Designing a minibinder against a bacterial CoA-binding domain-containing protein

Target, a CoA-binding domain-containing protein from Bacteria: MPATPQGQFIDDIAGLRRVLQQTRSIAVVGLSANWNRPSYFAAKYMQTRGYRIIPVNPAYEEVLGEKCYPSLRAIPEPVDMVDVFRRPEEVPAIVDDAIAIGARTLWLQLGVIHPEAAAKAQAGGLDVVMDRCVKIEFARLFGGLNWVGVNTGVISAKRAGRSLPRPGA
Starting binder, the first parent sequence: SRRERLRRQMIEILKELERLEEEQYEADLEFEDLNLGFDYGDEDDDENVEKYKEYFKQFIKIEREMEELAREYRRLKRELQ

The predicted pose of the binder on its target:
């Protein structure tokens, strides 16, 4: 059988920009229908920025005005990114489903840490982001000073340099 | 002069954008340090709900302010043409 090309673990500015720029659809696993939950806020933010949000949660029929599916495998359209708001012990099964549906990227949200499952996703050809918030990284990479042509070079490596490039004034 | 005034206004906007980005960066760090097991589905966490709401409100406010300032900056830049 032909080998599946290994995906990359993404933890750098160039990689995160690439992932976010090439993504059109995001299946959000564990997306809450409650407006006061981080998953709802993050998904709504990405939706307002033009991403196709596909909610995945067996508890709901609809979230954010979109049909909500009980599982990744139930989604009848291509999925670029699988964005995960689930306990780490649930991640291995989600990885199996993400590989099966041919997703390009697995994004594990803040606190969702499972190195073995991340390695499995990479072996299945997915790029992996772990322990990051998609909303925070998008806002940092494409908003703020970037709107006036100042490249800050900051992601939520959050412990990375705090100085911003000065505008050429 | 008029050109000097416009340039000073643009510099002040850049200073405010930098301040707002620093403020947002610090808020993001605090949010990330909440050590949530970040929203494992619909499990209630009454202790942190008010902290989430405060962060969301702050984020929306800061981003809106930065967006408005960026639009004003670009307008002033065109005026210097």
């Amino acid at each position: 059988m032909p080998a599946t090309p290994q995906g990359q673990f993404i933890d750098d500015i160039a990689g995160l920009r690439r992932v976010l720029q090439q993504t059109r659809s995001i299946a959000v696993v564990g997306l809450s229908a409650n407006w006061n939950r981080p998953s709802y806020f993050a998904a709504k933010y990405m939706q307002t920025r033009g991403y196709r949000i596909i909610p995945v949660n067996p508890a709901y029929e609809e979230v954010l005005g979109e049909k909500c599916y009980p599982s990744l495998r139930a989604i009848p359209e291509p999925v670029d990114m699988v964005d995960v708001f689930r306990r780490p012990e649930e991640v291995p099964a989600i990885v199996d489903d993400a590989i099966a549906i041919g997703a390009r990227t697995l994004w594990l949200q803040l606190g969702v840490i499972h190195p073995e499952a991340a390695a499995k996703a990479q072996a299945g050809g997915l790029d992996v982001v772990m322990d990051r918030c998609v909303k925070i990284e998008f806002a940092r990479l494409f908003g703020g000073l970037n709107w006036v042509g100042v490249n800050t070079g900051v992601i939520s490596a959050k412990r990375a340099g705090r100085s911003l490039p000065r505008p050429g004034a | 002069s008029r050109r000097e005034r416009l340039r000073r206004q643009m510099i002040e906007i850049l200073k405010e954008l930098e301040r707002l980005e620093e403020e947002q960066y610090e808020a993001d760090l605090e949010f990330e340090d909440l050590n949530l097991g970040f929203d494992y589905g619909d499990e209630d966490d009454d202790e942190n709900v008010e902290k989430y709401k405060e962060y969301f409100k702050q984020f929306i406010k800061i981003e809106r302010e930065m967006e408005e300032l960026a639009r004003e900056y670009r307008r002033l830049k065109r005026e210097l043409q």
Every structure and every binding outcome described here is inferred by computation, and nothing was measured in the laboratory.

1. How does the starting binder respond to Asp28Tyr/Phe56Met/Glu67Val, with the first mutation in helix 1 and the other two in helix 2?
Result: The variant is strongly disfavored by the calculation, and the parent sequence stays as it is. In the parent, binder Asp28 packs against target Ile136 and forms a salt bridge with target Arg140. Binder Phe56 covers target Arg37, Pro38 and Phe41, while binder Glu67 lies against target Trp147. The model finds no reliable placement for the variant, so its new contacts cannot be read. Tyrosine has no negative charge to offer Arg140, which may contribute, but the three mutations are not separated.

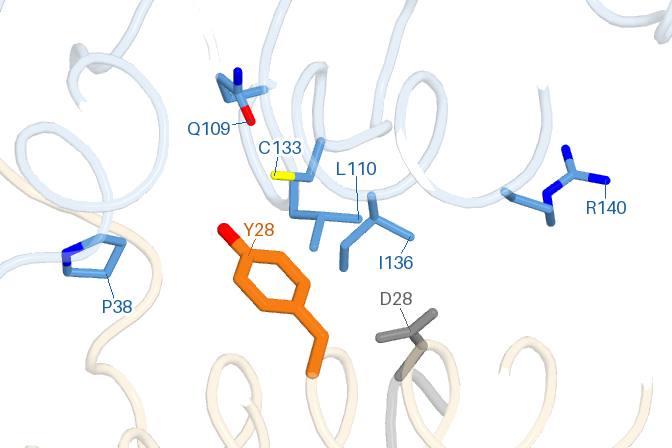
Close-up of Asp28Tyr, with the old side chain gray, the new one orange, and target residues including Pro38, Leu110, Ile136 and Arg140 blue. Each close-up shows one of several predicted models, with close polar atoms joined by dashes; the text counts only contacts that most of the models share.

2. What does Asp39Asn/Tyr55His/Glu67Lys do, given that residue 39 lies in the loop between the helices and residues 55 and 67 lie in helix 2?
Result: This variant is predicted to be strongly deleterious, so none of its mutations is kept. Binder Asp39 starts with a salt bridge to target Arg37, packing on target Arg37, Pro38 and Ser39, and hydrogen bonds to both the side chain and the backbone of Ser39. Binder Tyr55 hydrogen-bonds to target Lys135, and binder Glu67 packs on target Trp147. Once more the computed pose is too uncertain to show what replaces them. Asparagine is neutral, so losing the charge opposite Arg37 is a plausible part of the problem, though not an isolated one.

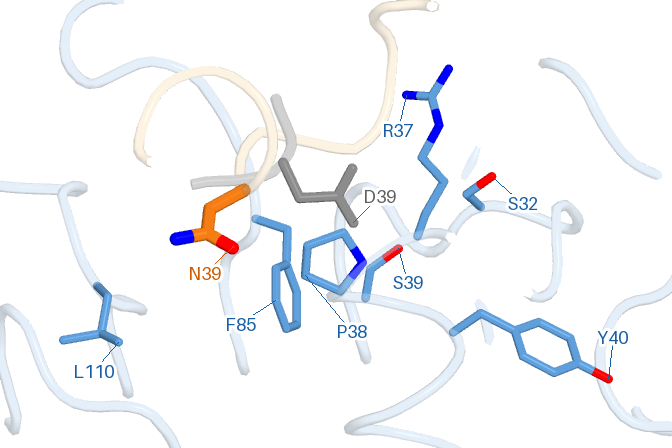
Close-up of Asp39Asn, with target residues including Arg37, Pro38, Ser39 and Phe85.

3. Can aliphatic side chains serve in Tyr25Ile/Asp42Val/Phe56Ile, which touches helix 1, the loop and helix 2 in turn?
Result: The calculation strongly disfavors the variant, and the parent sequence is unchanged. Binder Tyr25 packs on target Arg140 and Val154, whereas Ile25 makes only slight contact with them. Binder Asp42 loses its packing and hydrogen bond with target Tyr60, and Val42 finds no lasting partner. Binder Ile56 keeps target Phe41 but gives up Arg37 and Pro38. New packing by binder Leu36 and Phe38 does not offset this in the prediction. Isoleucine is smaller than either aromatic it replaces, which probably explains some of the lost coverage.

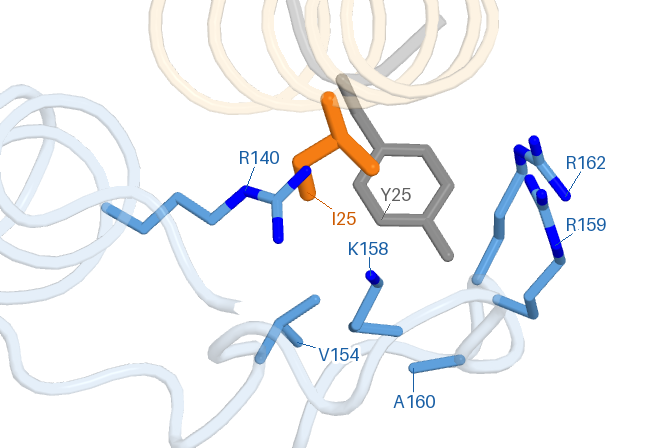
Close-up of Tyr25Ile, with target residues including Arg140, Val154 and Arg159.

4. What follows from Arg19Glu/Asn35Leu, two mutations in helix 1 at positions without steady target contacts?
Result: The variant is predicted to be deleterious, and the parent sequence is retained. Binder Glu19 remains without a target contact, while Leu35 gains packing on target Pro38 and Leu110. The whole pose shifts, however. Binder Leu17 leaves target Val148, Glu21 loses its hydrogen bond to the backbone of Leu145, and Glu32 loses its hydrogen bond to Ser156. New salt bridges join binder Asp28 to target Lys135 and binder Asp39 to target Arg87. The local gain at 35 makes sense for a nonpolar side chain, but the contacts do not show which mutation causes the shift.

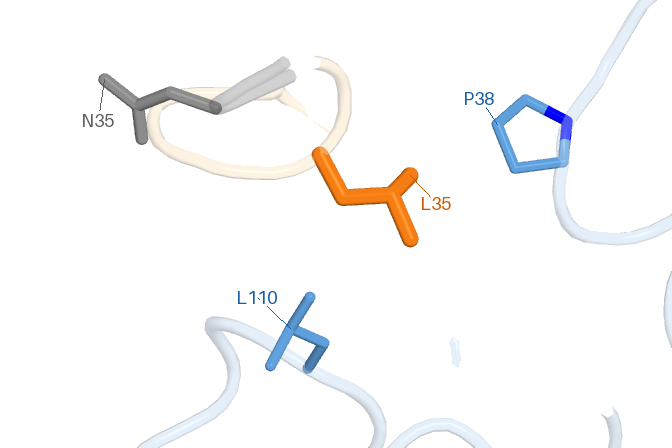
Close-up of Asn35Leu, with the old binder laid onto the new pose and target residues Pro38 and Leu110 shown.

5. How does the binder fare with Tyr25Asp/Glu32Asp/Phe56Leu, two mutations in helix 1 and one in helix 2?
Result: It fares much worse by prediction, and the parent sequence does not change. Binder Tyr25 had packed on target Arg140 and Val154, and binder Phe56 on target Arg37, Pro38 and Phe41. Binder Glu32 had packed on target Leu110 and Ile136 and hydrogen-bonded to Ser156, despite sitting near the like charge of Glu137. The variant has no dependable modelled pose, so the fate of these contacts is unknown. Leucine offers less surface than phenylalanine at 56, one possible factor among three mutations.

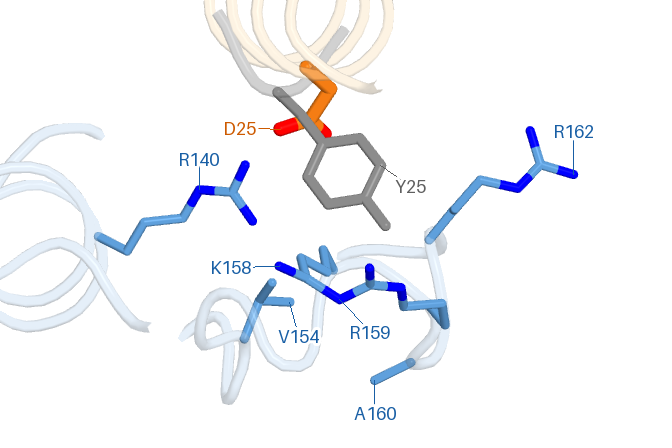
Close-up of Tyr25Asp, with the variant laid onto the earlier design's pose and target residues including Arg140, Val154 and Arg159 shown.

6. What changes with Phe38Tyr/Lys53Glu/Arg74His, where residue 38 is in the loop and residues 53 and 74 are in helix 2?
Result: The variant is favored by the calculation, and all three mutations enter the parent sequence. Binder Tyr38 packs on target Pro88 and Gly111, where Phe38 had packed on Phe85 and Leu110. Binder Glu53 keeps the contacts of Lys53 with target Trp35 and Asn36, and His74 preserves the hydrogen bond to the backbone of Trp147. Binder Glu32 loses its hydrogen bond to target Ser156 but also moves out of the reach of Glu137. Relief from that like charge may help, but the contacts do not identify a single cause.

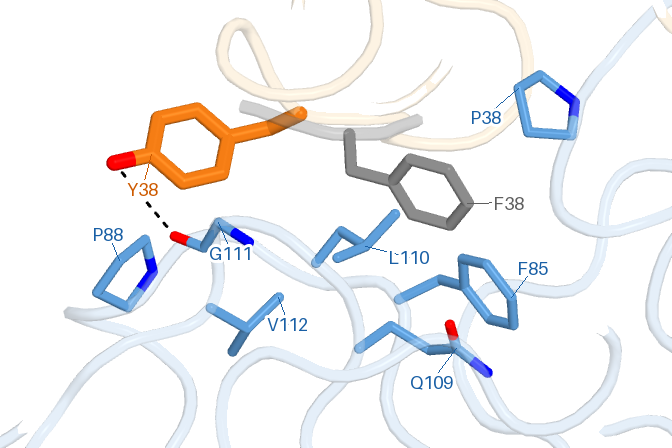
Close-up of Phe38Tyr, with target residues including Phe85, Pro88, Leu110 and Gly111.

7. Is an aromatic side chain needed at either site in Tyr38Leu/Tyr52Met, one in the loop and one in helix 2?
Result: This pair is disfavored by the calculation, and the parent sequence keeps both tyrosines. Binder Leu38 holds on to target Gly111 but no longer packs on Pro88. Binder Met52 retains the contact of Tyr52 with target Pro38 and adds Asn36. The visible loss is therefore at 38, where leucine lacks the aromatic ring that tyrosine can lay against the target. That is an inference, since the two mutations are made together.

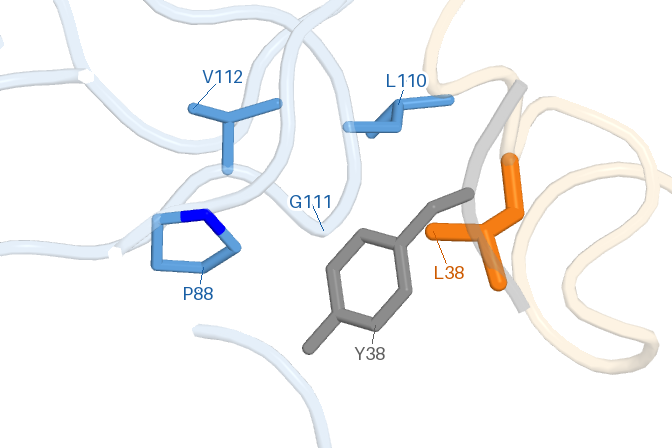
Close-up of Tyr38Leu, with target residues Pro88, Leu110, Gly111 and Val112.

8. What is the effect of Glu18Ala/Leu36Lys, both in helix 1 and both at positions with little or no target contact?
Result: The combination is predicted to be beneficial and is carried into the parent sequence. Neither mutated residue gains a contact: binder Ala18 still only grazes target Leu145, and Lys36 still has no steady partner. Instead, the pose shifts. Binder Tyr38 trades target Pro88 for Pro38, Asp39 gives up its hydrogen bonds with Ser39 for a salt bridge with Arg87, and Tyr40 adds packing on Phe85. Pairing Asp39 with an oppositely charged arginine could support the new pose, but why these mutations bring it about is not clear from the contacts.

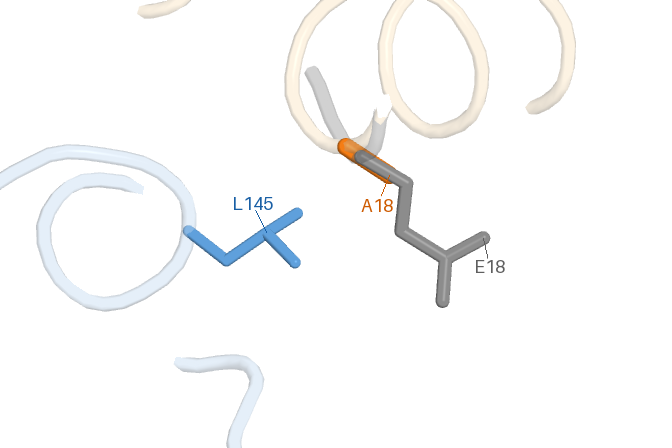
Close-up of Glu18Ala, with target residue Leu145.

9. Does helix 2 accept Tyr52Ser/Glu63Leu, a small polar side chain at one site and a nonpolar one at the other?
Result: Not according to the prediction, which is strongly unfavorable, so the parent sequence is kept. Binder Ser52 makes only slight contact with target Asn36 and Pro38. Binder Leu63 still packs on target Tyr45 and Trp147, but the hydrogen bond to Tyr45 and the salt bridge with Arg49 disappear. Binder Phe56 also loses its packing on target Asn36. An uncharged leucine cannot pair with Arg49, a likely contributor alongside the smaller residue at 52.

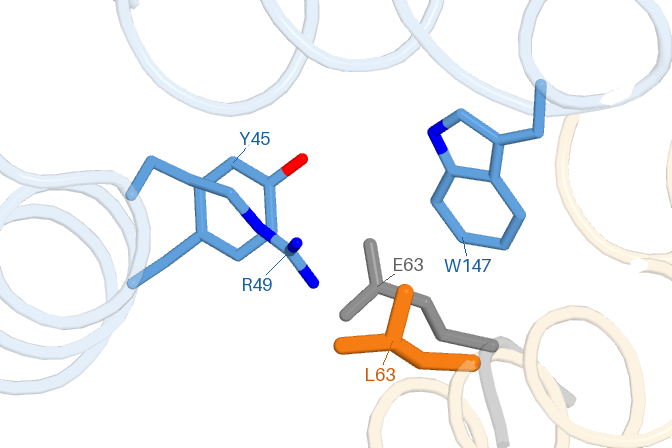
Close-up of Glu63Leu, with target residues Tyr45, Arg49 and Trp147.

10. What happens in Leu14Ile/Phe59Asp/Tyr73Phe, with one mutation in helix 1 and two in helix 2?
Result: The calculation favors the variant, and it becomes the parent sequence. Binder Ile14 now packs firmly on target Val150, where Leu14 had made only slight contacts. Binder Asp59 gives up packing on target Tyr45 and Ala139 but keeps Phe41 and gains a salt bridge with Lys135. Binder Phe73 maintains the packing on target Val148. Elsewhere, binder Phe56 regains target Pro38, while Tyr55 exchanges its hydrogen bond to Lys135 for packing on Phe41. The attraction of opposite charges at Asp59 and Lys135 is a reasonable partial explanation.

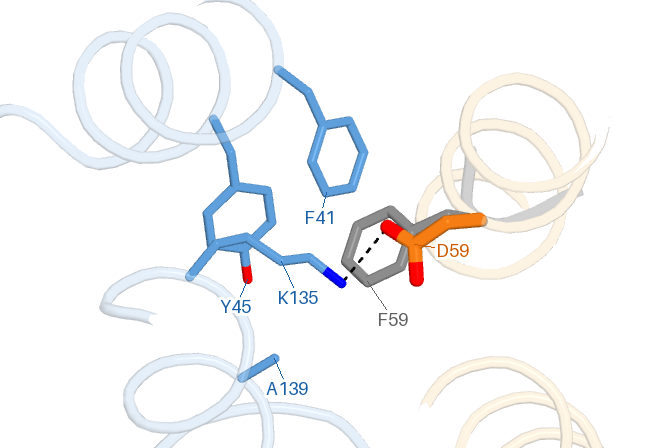
Close-up of Phe59Asp, with target residues Phe41, Tyr45, Lys135 and Ala139.

11. What do the helix 1 mutations Glu21Val/Glu32Arg do when both remove a negative charge?
Result: They are predicted to be neutral as a pair, and the parent sequence is not replaced. Binder Glu21 had packed on target Gly144 and Leu145, hydrogen-bonded to the backbone of Leu145 and formed a salt bridge with Arg159; Val21 keeps only Gly144. Binder Arg32 stays packed on target Leu110 and adds a salt bridge with Glu137. The new attraction at 32 may balance the losses at 21, although the pair cannot prove it.

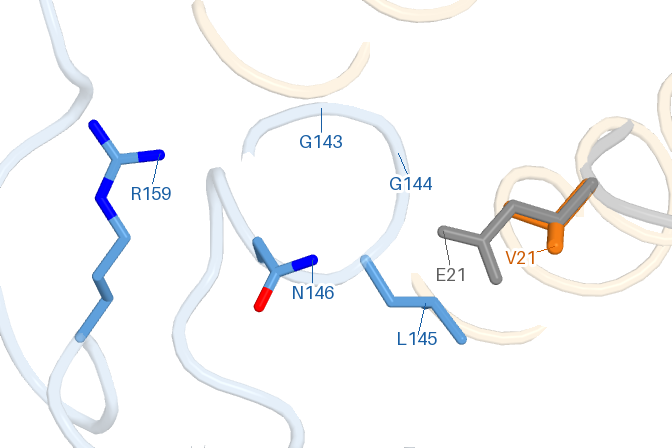
Close-up of Glu21Val, with target residues including Gly144, Leu145 and Arg159.

12. Do more polar side chains help in Leu17Tyr/Val49Gln, one in helix 1 and the other in helix 2?
Result: The variant is disfavored by the calculation, and its mutations are dropped. Binder Tyr17 gains hydrogen bonds to the backbone of target Gly144 and Leu145 but loses Val148. Binder Gln49 adds hydrogen bonds to target Arg37 and to the backbone of Asn36. Against these gains, binder Glu21 loses its packing on target Gly144 and Leu145 and its hydrogen bond to the Leu145 backbone. The bulkier tyrosine may crowd Glu21 out of this shared patch, so added hydrogen bonds alone do not predict a better binder.

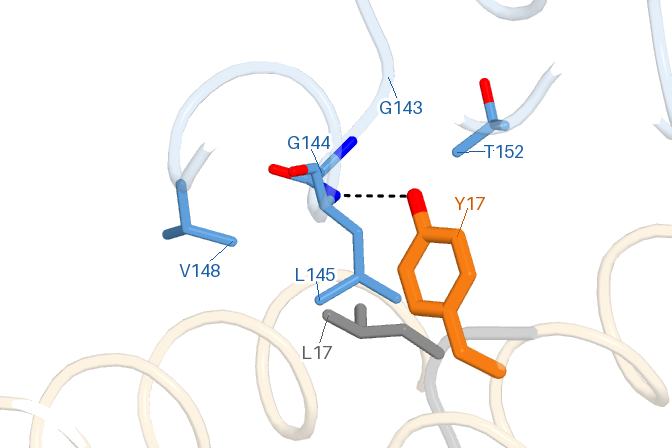
Close-up of Leu17Tyr, with target residues including Gly144, Leu145 and Val148.

13. How does the binder tolerate Tyr40Met/Glu53Ile/Glu67Thr, which alters the loop once and helix 2 twice?
Result: Poorly, by prediction: the variant is deleterious and the parent sequence stands. Binder Tyr40 had packed on target Phe85, Arg86 and Val112 and hydrogen-bonded to the backbone of Leu110; Met40 packs only on Arg86 and Arg87. Binder Ile53 keeps target Trp35 and Asn36 but loses the hydrogen bond to Asn36. Binder Thr67 loses the salt bridge with target Arg49 and barely reaches Trp147. The pose also shifts, breaking the salt bridge between binder Asp39 and target Arg87. Fewer polar and charged partners may account for the result, without singling out one mutation.

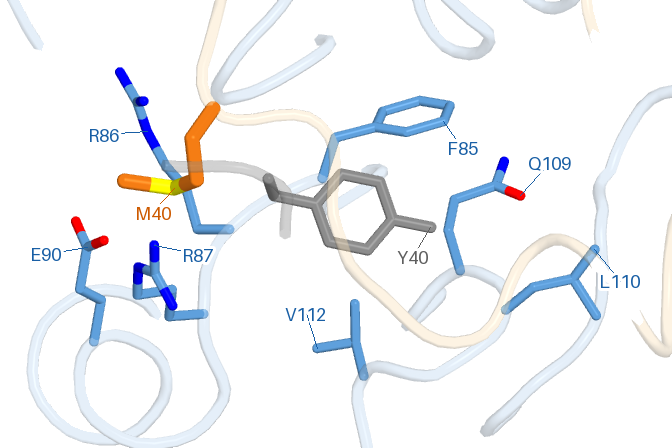
Close-up of Tyr40Met, with target residues including Phe85, Arg86, Arg87 and Leu110.

14. What results from Glu22Leu/Phe31Asp/Lys57Ile, with two mutations in helix 1 and one in helix 2?
Result: The variant is predicted to be strongly deleterious, leaving the parent sequence in place. Binder Phe31 had packed on target Pro38, Leu110 and Ile136, but Asp31 makes only faint contact with the last two. Binder Ile57 loses the packing of Lys57 on target Trp35, while residue 22 has no steady target contact in either form. A charged aspartate is poorly suited to the nonpolar surroundings of Phe31, which is the likeliest reason, though the mutations are not tested apart.

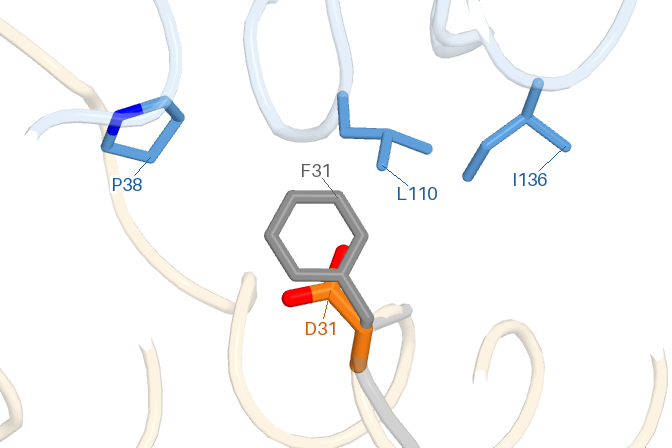
Close-up of Phe31Asp, with target residues Pro38, Leu110 and Ile136.

15. What is the outcome of Tyr25Asp/Tyr40Phe/Asp59Glu, spread over helix 1, the loop and helix 2?
Result: This variant is disfavored by the calculation, and the parent sequence remains. Binder Asp25 gains a salt bridge with target Arg140, and Glu59 keeps the one with Lys135. Binder Phe40 packs on target Arg86, Arg87 and Val112, but loses Phe85 and the hydrogen bond to the backbone of Leu110. Nearby, binder Glu63 loses a salt bridge with target Lys135, and Lys57 loses Trp35. Phenylalanine has no hydroxyl group with which to replace the bond of Tyr40, a plausible share of the cost.

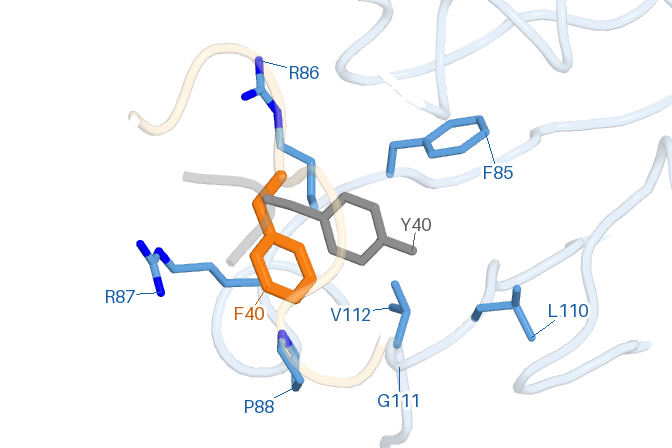
Close-up of Tyr40Phe, with target residues including Phe85, Arg86, Leu110 and Val112.

16. Does the prediction respond to Glu21Met/Glu22Lys/Asp44Ala, two mutations in helix 1 and one in the loop?
Result: Hardly at all: the variant is predicted to be neutral, and the parent sequence is kept. Binder Met21 loses the hydrogen bond to the backbone of target Leu145 and the salt bridge with Arg159, but keeps packing on Gly144 and Leu145 and adds Thr152. Binder Lys22 has no steady target contact, as before, and Ala44 touches target Arg37 as lightly as Asp44 did. Nonpolar packing by methionine may make up for the lost polar contacts.

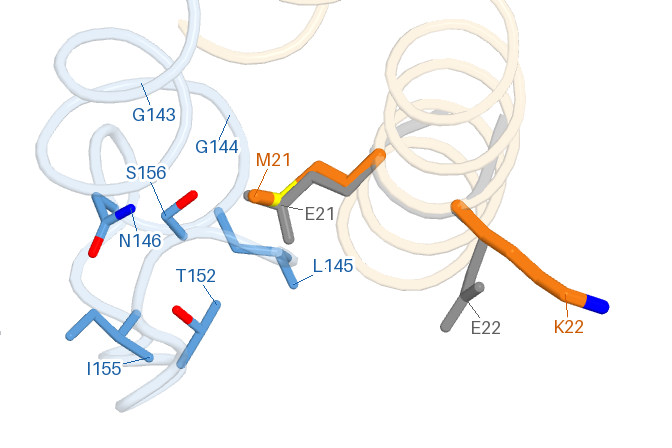
Close-up of Glu21Met and Glu22Lys, with target residues including Gly144, Leu145 and Thr152.

17. What do Leu17Ile/Asn35Leu, both in helix 1, do to the interface?
Result: The pair is predicted to be beneficial and is taken into the parent sequence. Binder Ile17 keeps target Leu145 and Val148 and adds Gly144. Binder Leu35 packs on target Pro38 as well as Leu110, which Asn35 already touched. Binder Asp44 gains a salt bridge with target Arg37, although Glu43 loses hydrogen bonds to Ser32 and Arg37. Nonpolar leucine suits Pro38 and Leu110. The same Asn35Leu was part of a disfavored variant earlier, alongside Arg19Glu and in a different parent, so its value may depend on context.

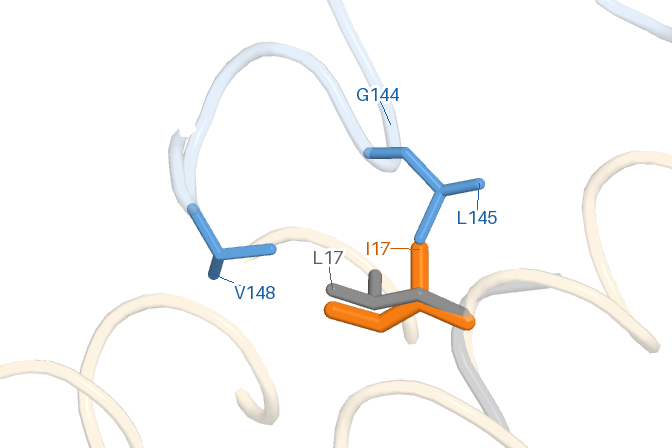
Close-up of Leu17Ile, with target residues Gly144, Leu145 and Val148.

18. How much depends on the helix 1 side chains changed by Glu21Ala/Phe31Tyr?
Result: Little, as a pair: the variant is predicted to be neutral and the parent sequence does not change. Binder Ala21 loses the packing on target Gly144 and Leu145 and the hydrogen bond to the Leu145 backbone. Binder Tyr31 keeps target Leu110 and gains Ile136, but leaves Pro38. Binder Glu32 again sits near the like charge of target Glu137. These losses would suggest a poorer outcome, so the contacts do not fully explain the neutral one.

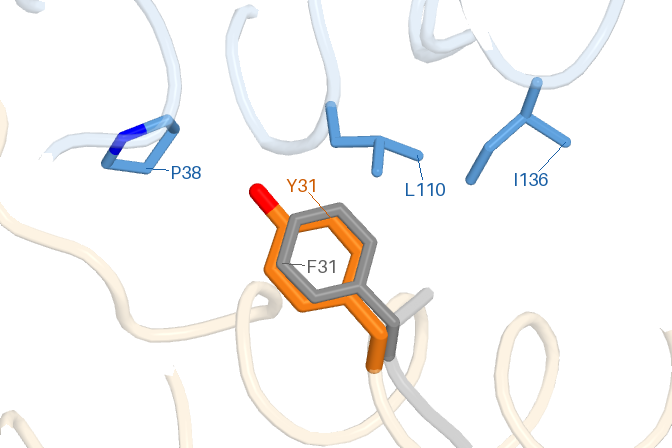
Close-up of Phe31Tyr, with target residues Pro38, Leu110 and Ile136.

The best design overall is the parent sequence formed with Leu17Ile/Asn35Leu, and it is predicted to be far better than the starting binder.
Final binder: SRRERLRRQMIEIIKEIARLEEEQYEADLEFEDLLKGYDYGDEDDDENVEKYEEYFKQDIKIEREMEELAREFHRLKRELQ

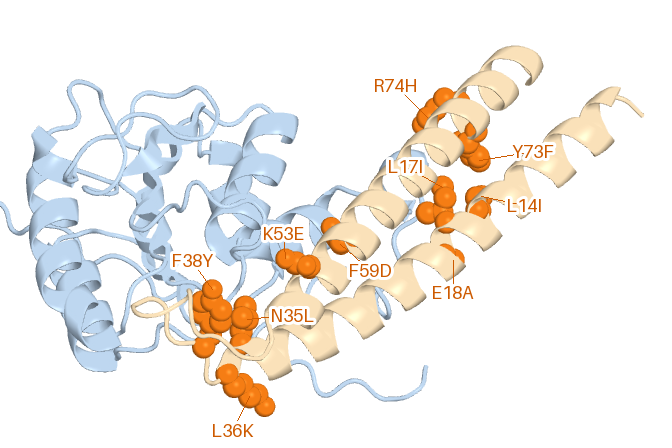
The whole final complex, with the target pale blue, the binder pale orange and the side chains that differ from the start shown as orange spheres.

What does this target want from a binder? In helix 1, the predictions favor isoleucine at 14 and 17, facing target Leu145, Val148 and Val150, and nonpolar side chains at 31 and 35 against Pro38 and Leu110. Position 31 seems to accept phenylalanine or tyrosine, whereas aspartate appears only in a strongly disfavored variant. Position 21 looks tolerant, since valine, methionine and alanine all occur in neutral combinations.

In the loop, tyrosine is the best-supported choice at 38 and 40; leucine at 38, and methionine or phenylalanine at 40, come with poorer predictions. Acidic residues suit the arginines here, with Asp39 facing Arg87 and Glu43 and Asp44 facing Arg37.

In helix 2, Phe56 covers Trp35, Pro38 and Phe41, and every variant replacing it with methionine, isoleucine or leucine is strongly disfavored. Acidic side chains fit at 59, 63 and 67, near Lys135 and Arg49, and no replacement tried at 63 or 67 is in a favored variant. In helix 1, Asp28 plays a similar part opposite Arg140.

The predictions therefore favor keeping the nonpolar and aromatic anchors large, placing negative charge beside the target's arginines and Lys135, and not trading these contacts for new hydrogen bonds elsewhere. Most mutations were tried in groups, so these position-by-position lessons are tentative.